# Antibody Fv design against a MIP18 family-like domain-containing protein

The starting design was an antibody Fv modelled against a MIP18 family-like domain-containing protein, with all three heavy-chain CDRs and light-chain CDR-L3 at the interface. Nothing was measured: the structures were computed, and every statement about binding was inferred from them. Numbering runs sequentially along each chain.

Target: MTKRQVEAVLRGVMDPELGVNIVDLGLIYKIEINEQETMSKVRIVMTLTTPGCPLGGWFVDKVTEAVAEGLKLDKSQVTVEISFDPPWNQELMSEEAKAQLGF

Starting design: VH: EVQLVESGGGVVQPGGSLRLSCAASGFDFSQSNMHWVRQAPGKGLEWVSVIHYILGLKYYADSVKGRFSISRDDSKNSLYLQMNSLRTEDTALYYCAKQDVDYDSGSSYPSFFMAVWGQGTTVTVSS VL: QSVLTQPPSASGTPGQRVTISCSGSSSFNAGDTINWYQQLPGTAPKLLIYSNNKRPSGVPDRFSGSKSGTSASLAISGLQSEDEADYYCAARISPKSFVFGGGTKLTVL

This is the structural model for those sequences.
């Protein structure tokens, strides 16, 4: 599997507050793929638009589910971590996301 | 004990302006989407506007777009509605409302609803 | 064209069960949730039902909500005279928009 395949799955996950997918919002900081002979593992490092966002747990669950289902992995093969280093800011959004939100 | 108190209503001529305020307490205002909803005399509820806590994104009903401006001051726990170019059909009781979230809604996405309302402030637009 | 359509009125006698319908247009998706608000005469709206069928603390269990596809219903069992009010269904149809139904005036005969 490739980072592009993982990213394509992640583009299907929408922020329910903003209605924009989490890749275009710039919420994905890192995609790490570790392919082993017996088991592949995927690690996602992502952020939230604010540190106090109540959707953090919801995002961890939804991203885990989306990656596992989309790549035919067991959920134990997918790790999602929330990081605020660096803090998110609007400059991390794609130009498409900025246009969708009226920037 | 979440509380919302609207003020700034009054009587104004068509084409005039008013600024409504909503003082919030008992919750983290900076983490809440806030709404204005109005009700013309003898009529139903009409959603007017929302301001998101994320990026301060602002959205309006078509009936007020271009004339009304929603804003917030998180340091004062206050929501505002600047109403310009007022028309007689803008005559209504104006409520502010706090959006809340149910993360376990039983659907694919969280559920969003207006959990707490103020008592409203009256705007009358007449000549 | 209304996104959420309600009958303009409903009536019943004390002790009866009354239902109020809310029908969604094409702008309202089957996955969207419906909320209900009660407005007693001369008062602000109050949240009555959220997430289709959940009651906030303090709302009696004789109020219940349901949703099937794009249609929703509020049921009031054991109707009482103090239930005479306007009832609104509502939904957040997108991050940009919240909508109310036209409201139903419930009369208790």
């Amino acid at each position: 599997m490739t980072k592009r395949q993982v990213e394509a799955v992640l583009r299907g996950v929408m922020d329910p507050e903003l209605g924009v997918n989490i890749v275009d919002l710039g919420l994905i900081y890192k995609i790490e793929i570790n392919e082993q002979e017996t088991m592949s593992k995927v690690r996602i490092v992502m952020t939230l638009t604010t540190p106090g966002c109540p959707l953090g747990g919801w995002f961890v669950d939804k991203v885990t589910e989306a990656v596992a289902e989309g790549l035919k992995l067991d959920k134990s093969q997918v790790t999602v971590e929330i990081s605020f280093d660096p803090p998110w800011n609007q400059e991390l959004m794609s130009e498409e996301a900025k246009a969708q939100l009226g920037f | 004990e979440v509380q919302l108190v609207e003020s700034g209503g009054g009587v104004v001529q068509p084409g005039g302006s008013l600024r409504l305020s909503c003082a919030a307490s008992g919750f983290d205002f900076s983490q809440s989407n806030m709404h204005w909803v109005r009700q013309a005399p003898g009529k139903g509820l009409e959603w007017v506007s929302v301001i998101h806590y994320i990026l301060g994104l602002k959205y309006y009903a078509d009936s007020v777009k271009g004339r009304f401006s929603i804003s917030r001051d998180d340091s004062k726990n206050s929501l505002y509605l600047q109403m310009n170019s007022l028309r007689t059909e803008d005559t209504a009781l104006y409520y502010c409302a706090k959006q809340d979230v149910d993360y376990d809604s039983g659907s694919s996405y969280p559920s969003f609803f207006m959990a707490v309302w103020g008592q409203g402030t009256t705007v009358t637009v007449s000549s | 064209q209304s996104v959420l359509t309600q009958p303009p009125s409903a009536s019943g006698t004390p002790g009866q069960r009354v239902t109020i319908s809310c029908s969604g247009s094409s702008s309202f998706n089957a996955g969207d949730t419906i909320n209900w608000y009660q407005q007693l005469p001369g008062t602000a709206p109050k949240l009555l039902i959220y997430s289709n069928n959940k009651r906030p603390s303090g709302v009696p269990d004789r109020f219940s909500g349901s949703k099937s596809g794009t249609s929703a219903s509020l049921a009031i069992s054991g109707l009482q005279s103090e239930d005479e009010a306007d009832y609104y269904c509502a939904a957040r149809i997108s991050p940009k928009s919240f909508v109310f139904g036209g409201g139903t005036k419930l009369t208790v005969l």

Around the target's P16–L18 loop, heavy-chain N33 hydrogen-bonded to E17 and light-chain R92 to the backbone of P16, while heavy-chain I54, P110 and F112 and light-chain P95 packed alongside. Heavy-chain L55 and L57 lay on a patch formed by target W88, Q90, L101 and F103. CDR-H3 extended over target P54, L55, W58 and K62.

Trial 1. Heavy-chain N33->L, in CDR-H1, was predicted to diminish binding greatly. The asparagine had hydrogen-bonded to target E17, and with leucine no reliable binding pose emerged. Leucine cannot donate a side-chain hydrogen bond, so it probably made a poor neighbour for the carboxylate. The starting design remained the current lead.

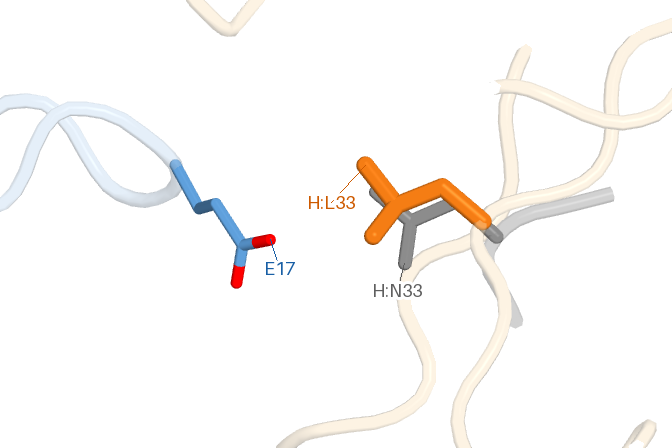
Heavy-chain N33->L beside target E17, with the old side chain gray, the new one orange and target residues blue. Dashes in these pictures mark polar contacts in a single prediction; a bond that most other predictions lack is treated as absent in the text.

Trial 2. Together, heavy-chain L55->A and light-chain R92->K were expected to reduce affinity sharply, and neither was kept. The leucine had rested on target W88, Q90 and F103, and the arginine had bonded to the backbone of target P16. The variant could not be placed with confidence. Alanine offers less nonpolar surface and lysine lacks arginine's broad hydrogen-bonding group, so either could have been responsible.

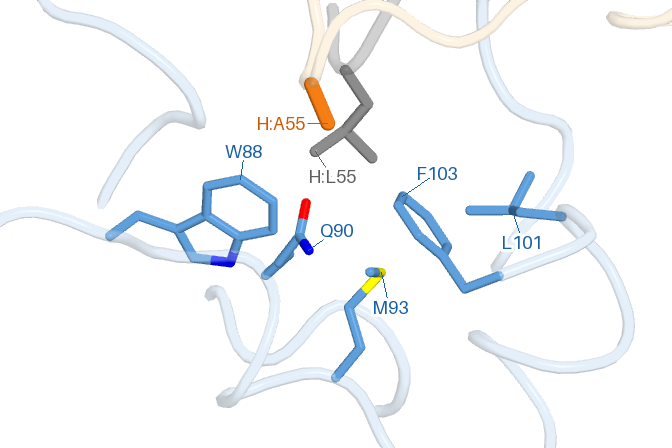
Heavy-chain L55->A with target W88, Q90, M93, L101 and F103.

Trial 3. Heavy-chain Y103->I, in CDR-H3, was predicted to boost binding greatly and gave a new current lead. The tyrosine had lain on target P54 and L55, whereas isoleucine met target W58, which heavy-chain Y109 left. Heavy-chain V101 now reached target P54, and heavy-chain P110 reached target L55. The smaller aliphatic side chain may have let the loop settle better on this hydrophobic surface.

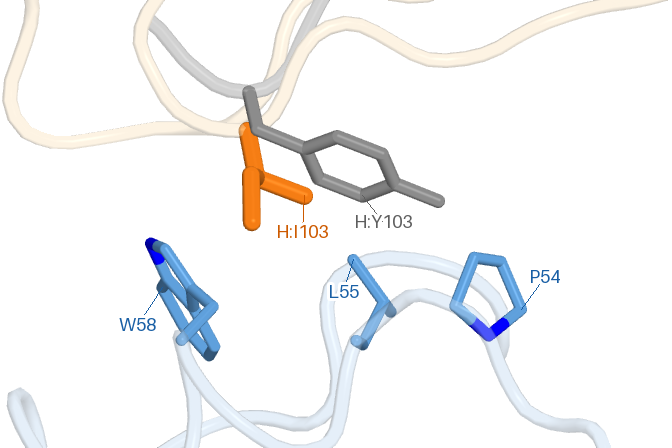
Heavy-chain Y103->I with target P54, L55 and W58.

Trial 4. Affinity was expected to drop with heavy-chain I54->M, in CDR-H2, and it was discarded. Isoleucine had contacted target E17, L18 and T49, but methionine retained only T49. Light-chain P95 also lost touch with target E17. A compact, branched side chain seemed to fill this space better than a long, flexible one.

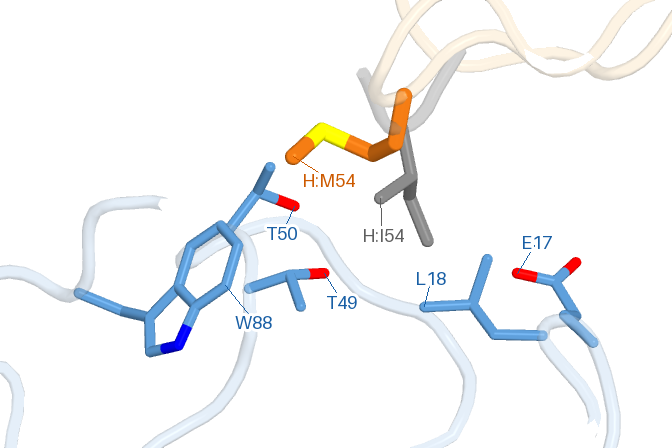
Heavy-chain I54->M with target E17, L18, T49, T50 and W88.

Trial 5. Heavy-chain Q31->L and H52->R were jointly predicted to diminish binding and were not carried forward. The glutamine had hydrogen-bonded to target T50 and leaned on G52, while leucine only grazed T50. Arginine improved on histidine's faint contact with target E17 and L18, packing against both and forming a salt bridge and a backbone hydrogen bond with E17. Heavy-chain N33 replaced Y53 as a hydrogen-bond partner of E17. The new bonds may not have repaid the losses and the cost of burying a charge.

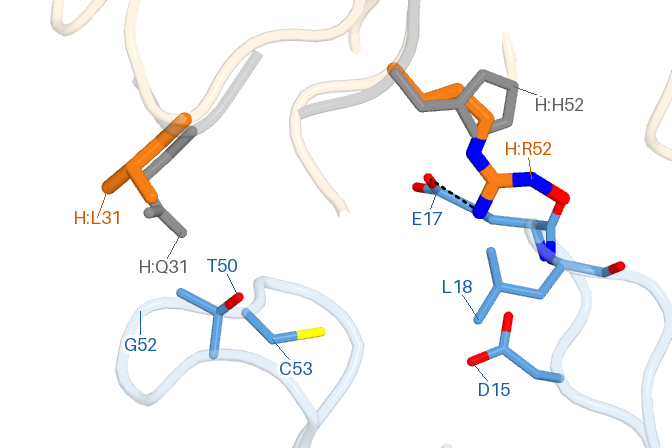
Heavy-chain H52->R and Q31->L with target D15, E17, L18, T50, G52 and C53.

Trial 6. Combining heavy-chain N33->D and L57->F was expected to reduce affinity greatly, so the current lead stood. Position 33, by now only just touching target E17, placed a negative charge beside it, and heavy-chain Y53 lost its bond to that glutamate. Phenylalanine extended the leucine's contact with target L101 to L18 and F103, while heavy-chain I54 left L18. Charge repulsion was a plausible cause, though the ring may have contributed.

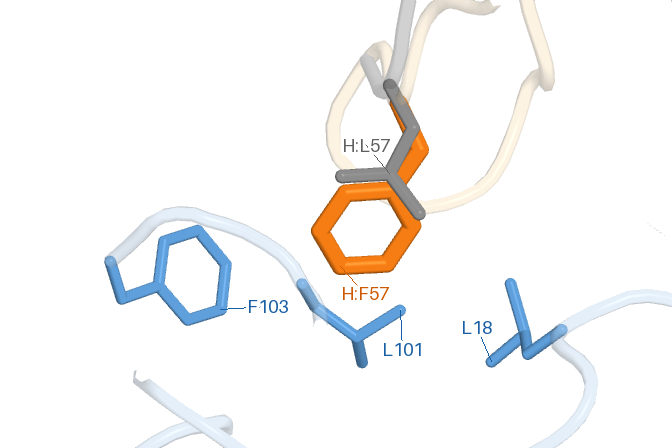
Heavy-chain L57->F with target L18, L101 and F103.

Trial 7. Heavy-chain L55->W was predicted to diminish binding sharply and was dropped. Tryptophan kept target W88 and F103, gave up Q90, and reached L18 and M93. Heavy-chain I54 came away from target T49. The bulky indole may have displaced CDR-H2, despite touching more of the target.

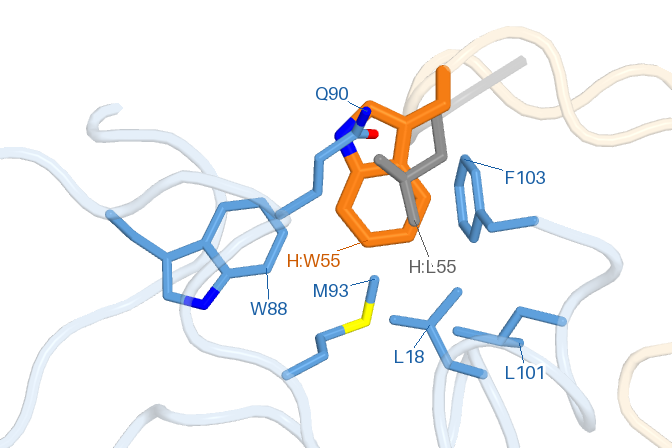
Heavy-chain L55->W with target L18, W88, Q90, M93, L101 and F103.

Trial 8. Heavy-chain L55->Y was expected to reduce affinity greatly, and leucine stayed. Tyrosine met the same target residues, W88, Q90 and F103, while the hydrogen bond to target E17 passed from heavy-chain Y53 to N33. These contacts did not explain so large a loss, but both aromatic substitutions suggested a pocket better shaped for leucine.

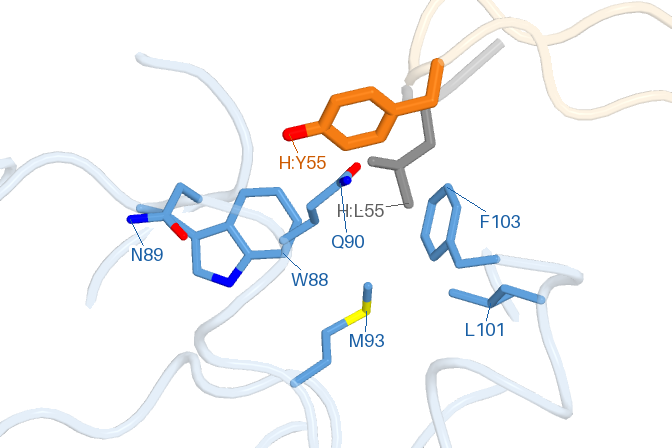
Heavy-chain L55->Y with target W88, N89, Q90, M93, L101 and F103.

Trial 9. Heavy-chain V101->L with light-chain D32->L was predicted to boost binding, and both entered the current lead. Valine had packed on target P54, whereas leucine only brushed P54 and L55. Light-chain position 32 made no lasting target contact in either form. Elsewhere, heavy-chain Y59 gained a hydrogen bond to the backbone of target L101, and heavy-chain I103 and Y109 gained target L55 and W58, respectively. The benefit appeared indirect and could not be assigned to either substitution.

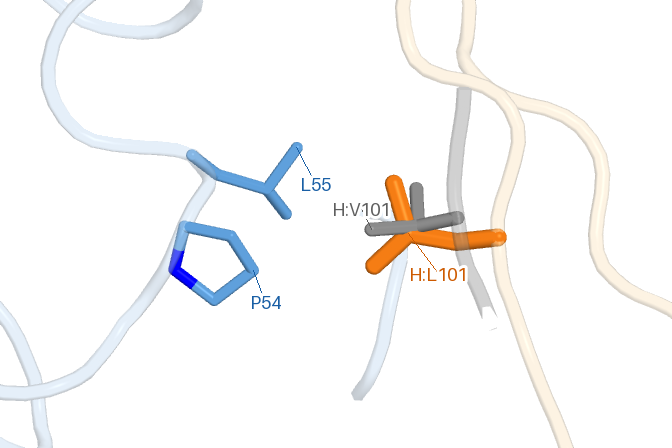
Heavy-chain V101->L with target P54 and L55.

Trial 10. A large fall in affinity was expected from heavy-chain L57->F plus light-chain P95->F, and both were set aside. The heavy-chain ring added target L18 to its contacts with L101 and F103, and heavy-chain I54 again lost L18. The light-chain ring moved from the proline's place on target E17 and L18 to P16 and G19. Heavy-chain Y53 left E17 as N33 bonded to it. Either ring may have crowded this target loop.

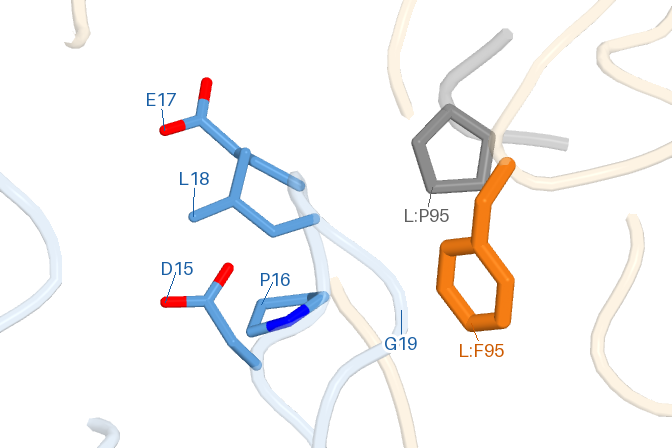
Light-chain P95->F with target D15, P16, E17, L18 and G19.

Trial 11. Heavy-chain Y53->F and S108->A were predicted to diminish binding, leaving the current lead unchanged. Without the hydroxyl, position 53 kept target T50 but lost its bond and packing with E17, although heavy-chain N33 gained a bond there. The backbone hydrogen bond from position 108 switched from target W58 to K62. Heavy-chain Y109 lost target M14 and K62, and Y59 lost its bond to target L101. Either substitution could have caused the decline.

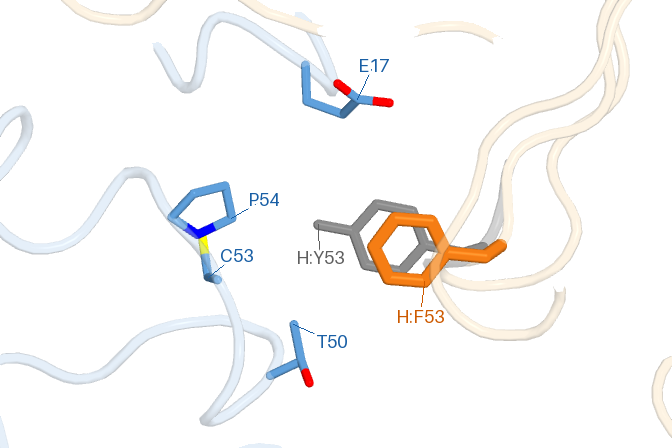
Heavy-chain Y53->F with target E17, T50, C53 and P54.

Trial 12. Heavy-chain H52->Y and S108->G were expected to enhance affinity, and the pair was adopted. Tyrosine packed against target E17 and L18, which histidine had scarcely reached, and glycine preserved the backbone bond to target W58. Heavy-chain N33 took over from Y53 at E17, and I54 left L18. The neutral ring may have filled a gap, or glycine may have eased the CDR-H3 backbone; neither was tried alone.

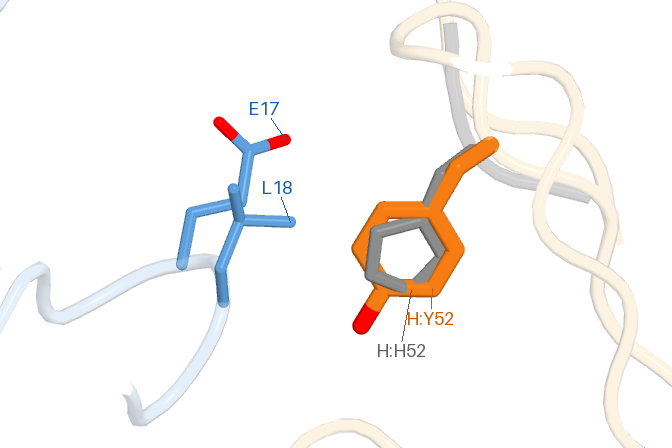
Heavy-chain H52->Y with target E17 and L18.

Trial 13. Light-chain R92->P with P95->S was predicted to diminish binding greatly, and neither was retained. Arginine had hydrogen-bonded to the backbone of target P16 and E17, but proline, which has no donor, made no stable contact. Serine still lay against target E17 and L18. Heavy-chain Y59 also lost its bond to target L101. Losing the arginine was the likelier cause, though removing the rigid P95 could have mattered too.

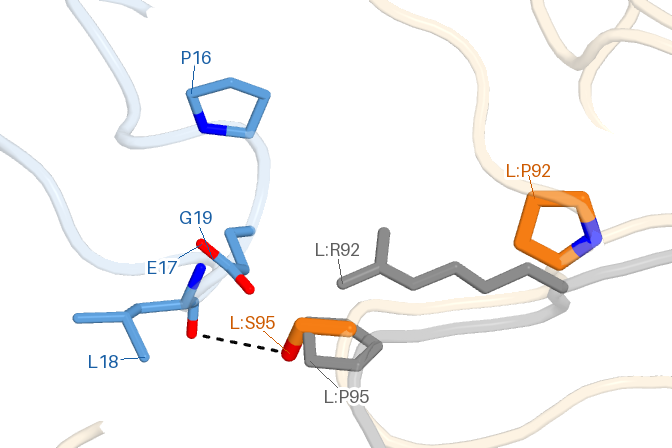
Light-chain R92->P and P95->S with target P16, E17, L18 and G19.

Trial 14. Heavy-chain Q31->D was expected to reduce affinity and was not kept. Glutamine had lightly touched target T50, and the shorter, charged aspartate made no consistent contact. Heavy-chain Y53 also lost T50, and heavy-chain L101 lost target P54 and L55. As in trial 5, glutamine's length and neutral amide may have suited this edge of the site.

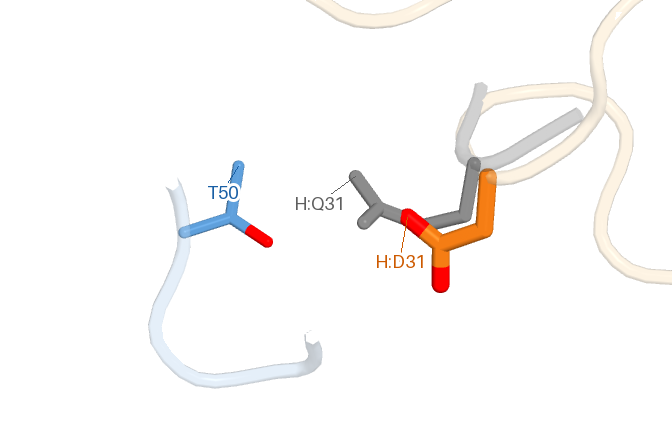
Heavy-chain Q31->D with target T50.

Trial 15. Binding was predicted to diminish with light-chain K96->S, so the current lead stayed. Lysine had hydrogen-bonded to the backbone of target Q100, which serine was probably too short to reach. The neighbouring bond from heavy-chain Y59 to target L101 also disappeared, as did the contacts of heavy-chain L101 with target P54 and L55. New packing by heavy-chain I54 and I103 apparently did not compensate.

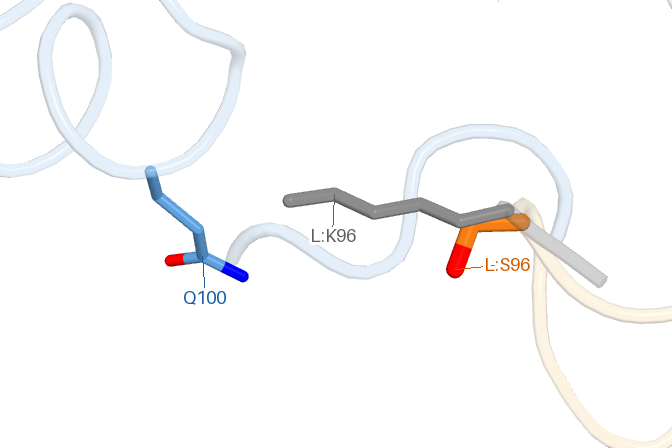
Light-chain K96->S with target Q100.

The best design overall came from trial 12 and carried heavy-chain H52->Y, V101->L, Y103->I and S108->G with light-chain D32->L. It was predicted to bind far better than the starting design, with a confidently modelled interface.

Final design: VH: EVQLVESGGGVVQPGGSLRLSCAASGFDFSQSNMHWVRQAPGKGLEWVSVIYYILGLKYYADSVKGRFSISRDDSKNSLYLQMNSLRTEDTALYYCAKQDLDIDSGSGYPSFFMAVWGQGTTVTVSS VL: QSVLTQPPSASGTPGQRVTISCSGSSSFNAGLTINWYQQLPGTAPKLLIYSNNKRPSGVPDRFSGSKSGTSASLAISGLQSEDEADYYCAARISPKSFVFGGGTKLTVL

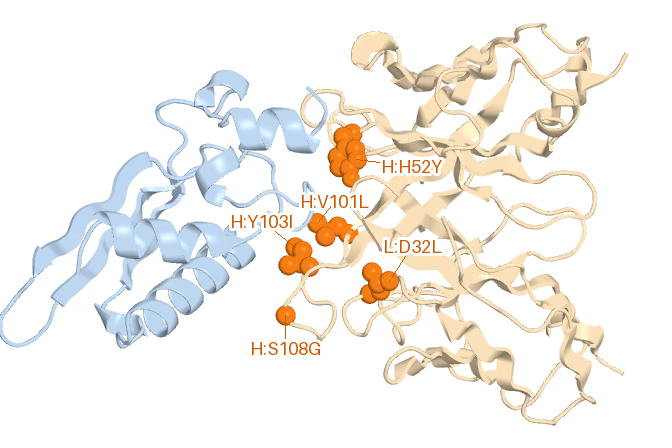
The whole final complex, with the target pale blue, the binder pale orange and side chains that differ from the start as orange spheres.

The predictions favored a binder that surrounded the target's P16–L18 loop with hydrogen-bond donors and close packing. Heavy-chain N33 and light-chain R92 supplied the donors, and heavy-chain Y52, P110 and F112 and light-chain P95 the packing. Beside them, heavy-chain Y53 and branched I54 covered target T50 and T49. The target's W88, Q90, M93, L101 and F103 patch suited leucines at heavy-chain 55 and 57, with light-chain K96 and heavy-chain Y59 long enough to bond to the backbone of target Q100 and L101. Target P54, L55 and W58 suited a hydrophobic CDR-H3, with isoleucine at heavy-chain 103 the clearest single gain.

The predictions argued against leucine at heavy-chain 33, methionine at 54, large aromatics at 55, aspartate at 31 and serine at light-chain 96. Less certainly, because they were tried only in pairs, they also disfavored an acid beside target E17, phenylalanine at heavy-chain 57 and replacement of light-chain R92 or P95. Added contacts were no guarantee of a predicted gain, particularly when neighbouring residues lost theirs.